Reading a nanobody interface on acetylglutamate kinase, one trial at a time

The target is a stretch of acetylglutamate kinase from Bacteroidota, and the site poses a mixed problem. A helix offers several arginines beside greasy side chains, while the neighboring loops carry acids, small polar residues and exposed backbone. A binder must answer both charges, cover the greasy spots and satisfy the backbone. Here the binder is a nanobody, a single antibody domain that makes contact mainly through three loops, CDR1 to CDR3, with help from its framework. Every structure below is a computer model, every verdict on binding is read from such models, and no experiment has checked either.

Target sequence: MHLIYSFEKAGVLEDATDDNSVIRNINPLIYRSLKERQKVFAGMIPKLDNAFEAIRSGVSKVIIGKGEQLAELITGTAGTTITDAA
Starting nanobody: QVQLVESGGGLVQAGGSLRLSCAASGFTGSVWRMEWYRQAPGKEREGVAEISSRGHGTRYADSVKGRFTISRDNAKNTVYLQMNSLKPEDTAVYYCNVVERDRDGFLNFYWGQGTQVTVSA

Numbering simply counts along each chain, not by an antibody scheme. In the starting model, the nanobody's Glu35 and Glu50 form salt bridges with the target's Arg37, and Asp102 and Asp104 do so with the target's Arg24. Arg54 and Arg101 pair with the target's Asp18. Leu107 and Phe109 cover greasy side chains. This design is the current lead as the trials begin.

Trial 1 makes two swaps in CDR3, R101T and F109Y. Arg101 pairs with the target's Asp18 and its side chain hydrogen-bonds to the backbone of Asn20; Phe109 packs on the target's Ile23 and Ile30. The pair is strongly disfavored by the calculation, and the lead stays. The model no longer places the nanobody with confidence, so there are no new contacts to read. Threonine has no charge to offer Asp18, which probably contributes.

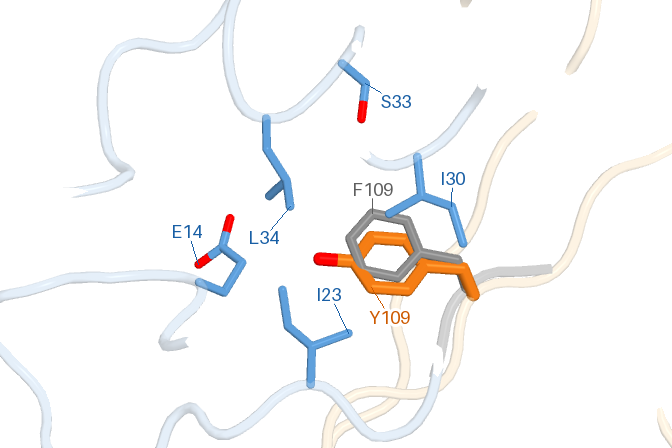
F109Y, with the new side chain (orange) laid onto the earlier pose over the old one (gray), near the target's Glu14, Ile23, Ile30, Ser33 and Leu34 (blue). These views use one predicted model apiece and draw its polar contacts as dashes; the description keeps to bonds found in a majority of the models.

Trial 2 combines R54L in CDR2 with L107S in CDR3. Arg54 holds a salt bridge with the target's Asp18. Leu107 packs on Glu14, Ser21 and Ile23, while its backbone pairs with that of Val22 and Arg24. The predicted effect is strongly negative, so the lead is unchanged. Again no trustworthy placement emerges. A likely reason is that one swap removes a charge and the other a greasy side chain.

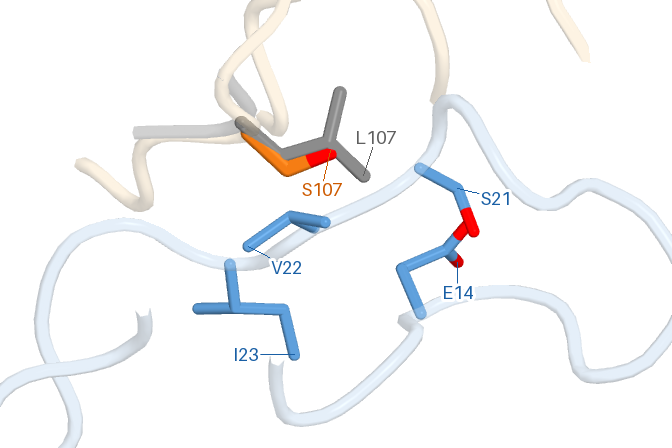
L107S beside the target's Glu14, Ser21, Val22 and Ile23.

Trial 3 returns to the positions of trial 1, with R101S and F109Y. The old residues make the contacts already described, to Asp18 and Asn20 and to Ile23 and Ile30. This too is predicted to be highly damaging, and the lead remains. The placement is lost once more. Serine, like threonine, cannot replace arginine's charge, though F109Y is present both times and its share cannot be separated.

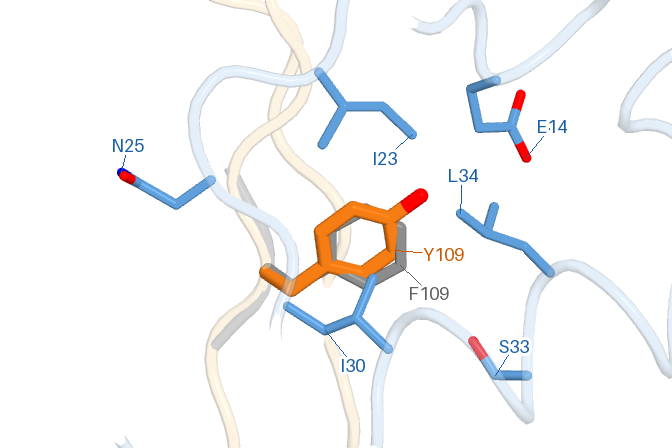
F109Y laid onto the earlier pose, near the target's Glu14, Ile23, Asn25, Ile30, Ser33 and Leu34.

Trial 4 swaps D104Q and L107M, both in CDR3. Asp104 forms a salt bridge with the target's Arg24, and Leu107 sits in its greasy spot as before. The calculation sees almost no difference, so the pair is tolerated but not carried forward. Gln104 now hydrogen-bonds to Arg24, and Met107 keeps Leu107's contacts while adding Val22. The near-tie plausibly reflects how closely both new side chains stand in for the old ones.

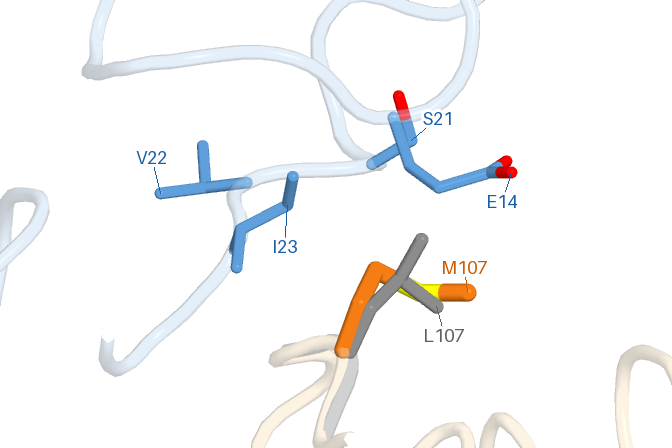
L107M beside the target's Glu14, Ser21, Val22 and Ile23.

Trial 5 brings R101P and F109M. At stake are the charged and polar contacts of Arg101 and the packing of Phe109 on Ile23 and Ile30. The pair is heavily disfavored, and the lead holds. The model gives no reliable pose. Proline lacks both arginine's charge and its hydrogen-bonding ability, a probable part of the loss; what methionine does alone stays unknown.

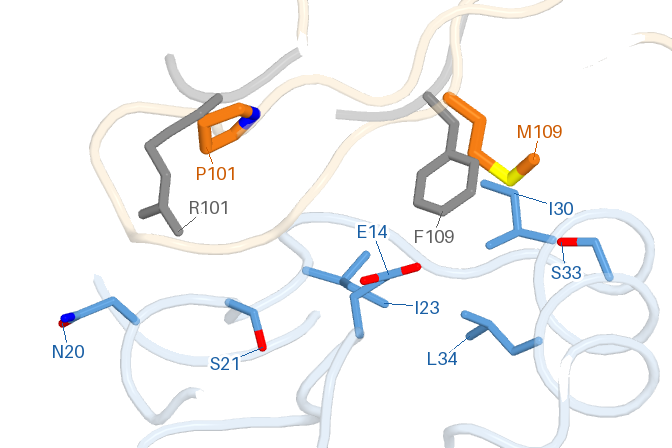
R101P and F109M laid onto the earlier pose, near the target's Glu14, Asn20, Ser21, Ile23, Ile30, Ser33 and Leu34.

Trial 6 pairs R101W with F106I. Phe106, also in CDR3, packs on the target's Val22, Arg24 and Ala78; Arg101 has its usual partners, Asp18 and Asn20. The predicted effect is strongly negative, and nothing is carried forward. With no dependable pose, the contacts cannot divide the blame. Tryptophan is large but uncharged, so size presumably does not make up for the missing positive charge near Asp18.

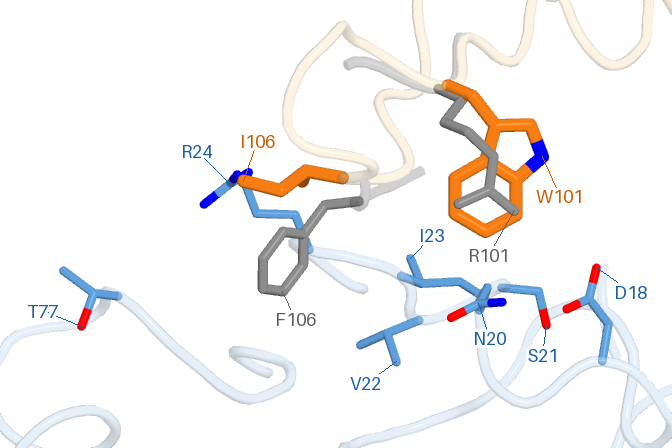
R101W and F106I laid onto the earlier pose, near the target's Asp18, Asn20, Ser21, Val22, Ile23, Arg24 and Thr77.

Trial 7 makes the CDR3 swaps G105N and L107T. Gly105 has only slight contact with the target's Asn20 and Val22, whereas Leu107 is well packed against Glu14, Ser21 and Ile23. The result is predicted to be severely damaging, leaving the lead in place. The binding pose becomes uncertain. Threonine is smaller and more polar than leucine, which may suit Ile23 poorly, but the added bulk at 105 could matter as well.

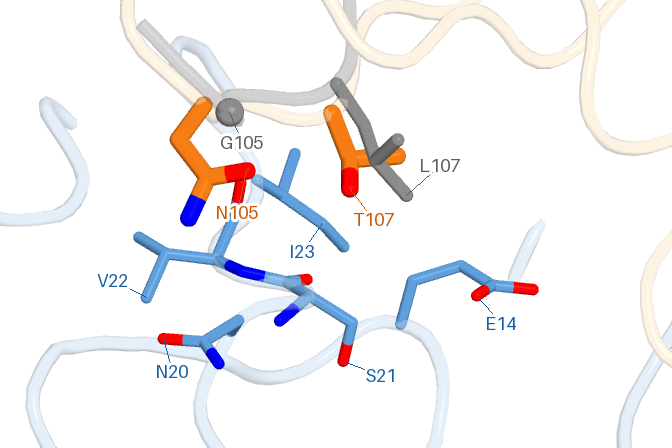
G105N and L107T beside the target's Glu14, Asn20, Ser21, Val22 and Ile23.

Trial 8 joins E50Q in CDR2 to R101L in CDR3. Glu50 forms a salt bridge with the target's Arg37, and Arg101 forms one with Asp18. The pair is disfavored by the calculation, less drastically than most before it, and the lead stands. No confident contacts remain to compare. Both swaps erase a charge that had an opposite partner, a reasonable explanation for the drop.

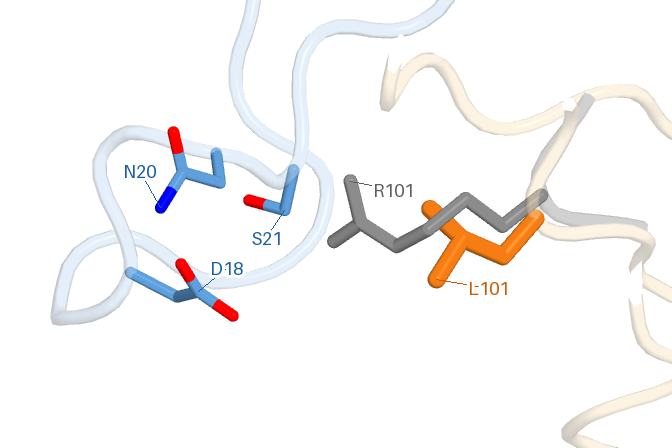
R101L laid onto the earlier pose, near the target's Asp18, Asn20 and Ser21.

Trial 9 tests E50I together with D104N. The old residues are both acids facing arginines, Glu50 toward the target's Arg37 and Asp104 toward Arg24. The predicted effect is sharply negative, and the lead does not change. The model cannot settle on a pose. Losing two negative charges beside two arginines is the simplest inference.

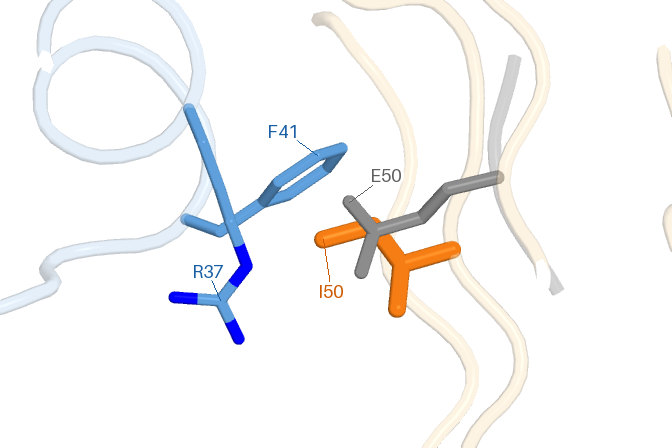
E50I beside the target's Arg37 and Phe41.

Trial 10 makes R54W in CDR2 and F109L in CDR3. Arg54 pairs with the target's Asp18, and Phe109 spans Ile23 and Ile30. This is predicted to be damaging, though not among the worst, and it is set aside. Here the pose survives: Leu109 still packs on Ile23 but not Ile30, and Trp54 finds no stable partner. Trp32 also loses its hydrogen bond to Glu14. Leucine's smaller side chain probably covers less of the greasy patch.

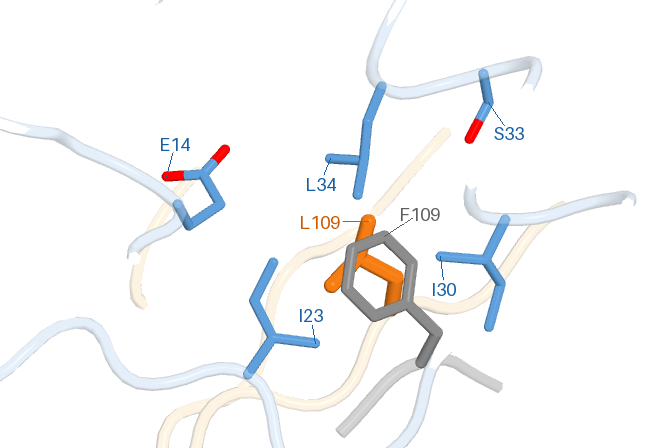
F109L beside the target's Glu14, Ile23, Ile30, Ser33 and Leu34.

Trial 11 swaps I51S in CDR2 and L107F in CDR3. Ile51 has no lasting contact with the target, while Leu107 packs on Glu14, Ser21 and Ile23. The pair is favored by the calculation and becomes the current lead. Phe107 keeps the backbone pairing and also packs on Val22, perhaps because its ring is larger. Arg54 loses Asp18 and now pairs with Asp15. Ser51 touches nothing steadily, so the contacts do not reveal its share.

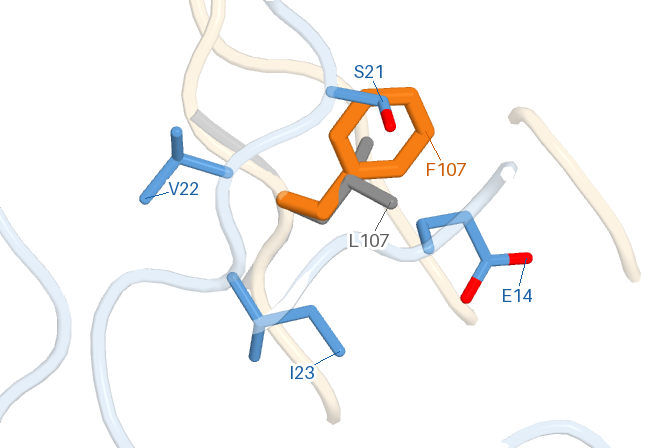
L107F beside the target's Glu14, Ser21, Val22 and Ile23.

Trial 12 applies R54H and D104F to this new lead. Arg54 now forms a salt bridge with the target's Asp15, and Asp104 one with Arg24. The combination is predicted to be very damaging, so the lead is kept. His54 only grazes Asp15, and Phe104 makes no steady contact. Asp102 loses its salt bridge with Arg24 too. Phenylalanine cannot answer Arg24's charge, which likely hurts.

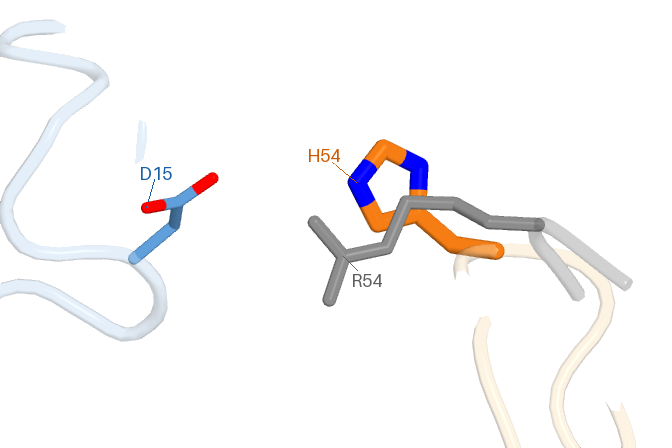
R54H beside the target's Asp15.

Trial 13 introduces E50F in CDR2 and F106Y in CDR3. In the lead, Glu50 forms salt bridges with the target's Arg37 and Lys39, and Phe106 packs on Val22, Arg24 and Ala78. The predicted effect is strongly positive, and both swaps are carried forward. Phe50 gives up the charge pairing and packs on Glu36, Arg37, Val40 and Phe41. Tyr106 stays on Val22 and Arg24. A broad aromatic ring against Val40 and Phe41 may repay the lost charges, but the swaps came together.

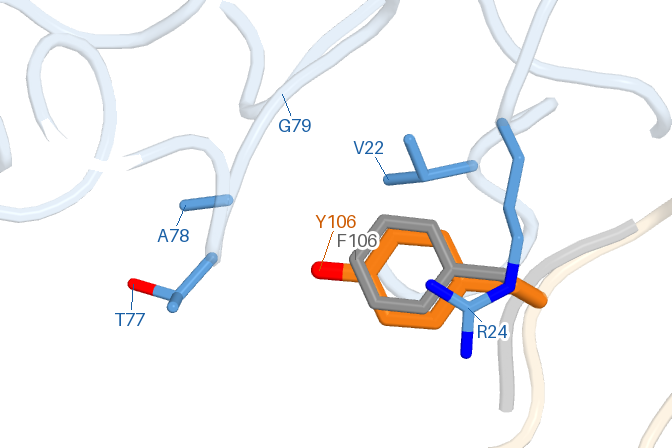
F106Y beside the target's Val22, Arg24, Thr77, Ala78 and Gly79.

Trial 14 reverses one earlier change with F107L and adds N108D, both in CDR3. Phe107 packs on the target's Glu14, Ser21, Val22 and Ile23; Asn108 packs on Arg24. The pair is predicted to be advantageous and becomes the lead. Leu107 retains all of Phe107's contacts, and Asp108 gains a salt bridge with Arg24, as opposite charges would suggest. Asp104 loses its own bridge there, while Arg54 regains Asp18.

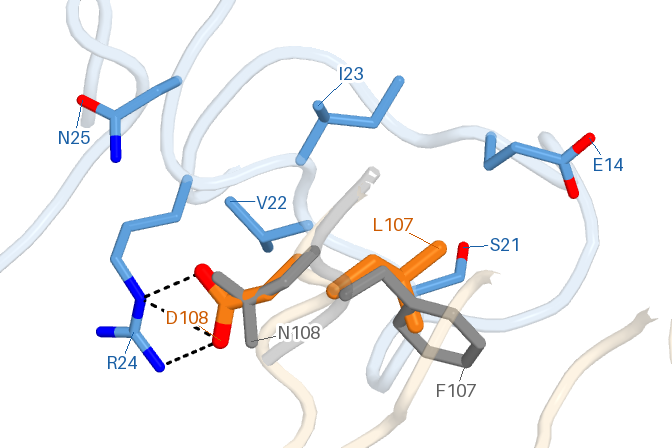
F107L and N108D beside the target's Glu14, Ser21, Val22, Ile23, Arg24 and Asn25.

Trial 15 swaps G47N in the framework and G105A in CDR3. Gly47's backbone hydrogen-bonds to the target's Glu36, and Gly105's backbone pairs with that of Ser21 and Val22. The calculation rejects the pair by a wide margin, and the lead stays. Asn47 is left with a faint touch on Glu36; Ala105 packs on Asn20 without the backbone pairing. Added side chains may crowd these close backbone contacts.

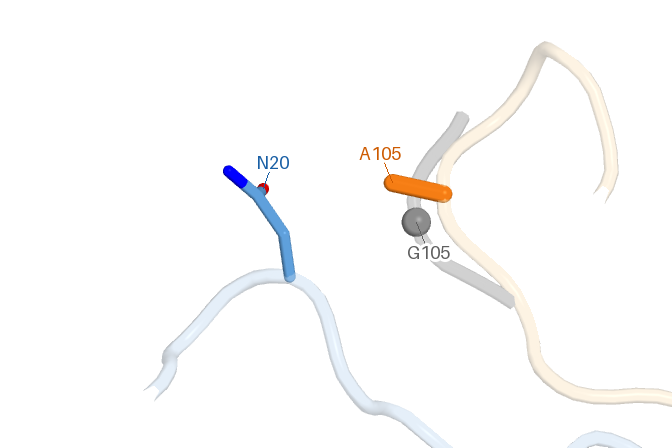
G105A beside the target's Asn20.

Trial 16 combines G47K with Y106L. Gly47 still offers its backbone to Glu36. Tyr106 now packs on the target's Val22, Arg24, Ala78 and Gly79, and its side chain hydrogen-bonds to the backbone of Gly79. The predicted effect is strongly negative, and the lead is retained. The whole pose shifts: Lys47 lies near the like-charged Arg37, and Leu106 has no hydroxyl with which to keep the Gly79 bond. Either change could plausibly contribute.

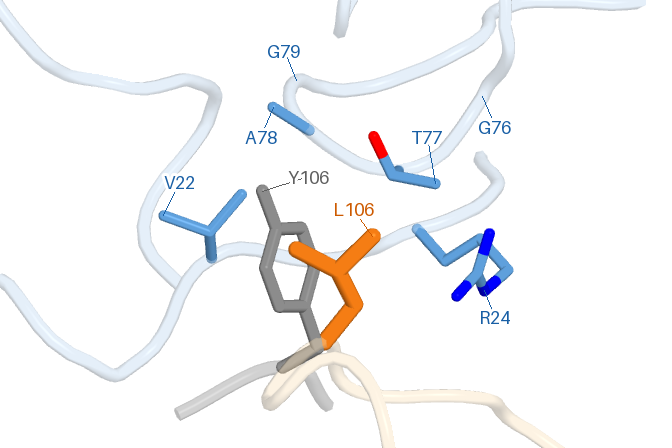
Y106L beside the target's Val22, Arg24, Gly76, Thr77, Ala78 and Gly79.

The best design overall is therefore the lead from trial 14, predicted to be far better than the start. It differs from the start by E50F, I51S, F106Y and N108D, with Leu107 restored.

Best design: QVQLVESGGGLVQAGGSLRLSCAASGFTGSVWRMEWYRQAPGKEREGVAFSSSRGHGTRYADSVKGRFTISRDNAKNTVYLQMNSLKPEDTAVYYCNVVERDRDGYLDFYWGQGTQVTVSA

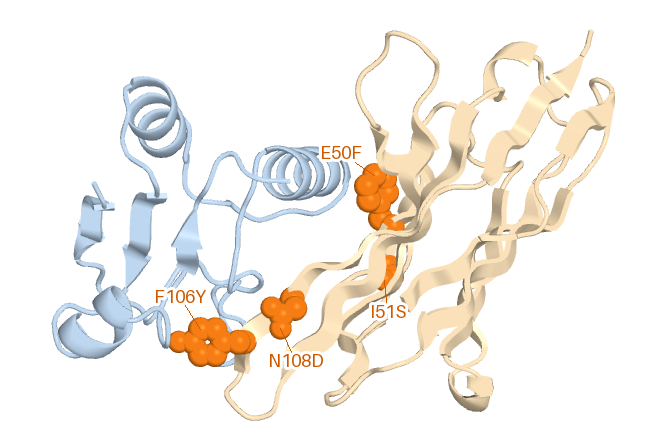
The whole complex, with the target pale blue, the nanobody pale orange and the side chains that differ from the start shown as orange spheres.

What does this target want from a binder? The predictions favor a positive charge at 101 and 54, facing Asp18 and Asp15. Every replacement there scores worse, though always beside a second swap. They favor acids near Arg24, at 102 and 108; at 104, glutamine is tolerated in one pairing, while asparagine and phenylalanine appear only in losing ones. Position 107 wants a greasy side chain: leucine, methionine and phenylalanine all serve, whereas serine and threonine appear only in failures. Phenylalanine is the safest choice at 109, and the one leucine variant keeps only part of its packing.

At 50, phenylalanine over Val40 and Phe41 accompanies the largest gain, while glutamine and isoleucine fall in losing pairs, so merely removing the glutamate is no recipe. Tyrosine looks best at 106, where it can both pack and reach Gly79's backbone. Glycine is the prudent choice at 47 and 105, close to the target's backbone. The things to avoid are uncharged stand-ins for the key arginines, small polar residues over Ile23, and extra positive charge beside Arg37. Because the swaps came in pairs, each of these lessons merits a test on its own.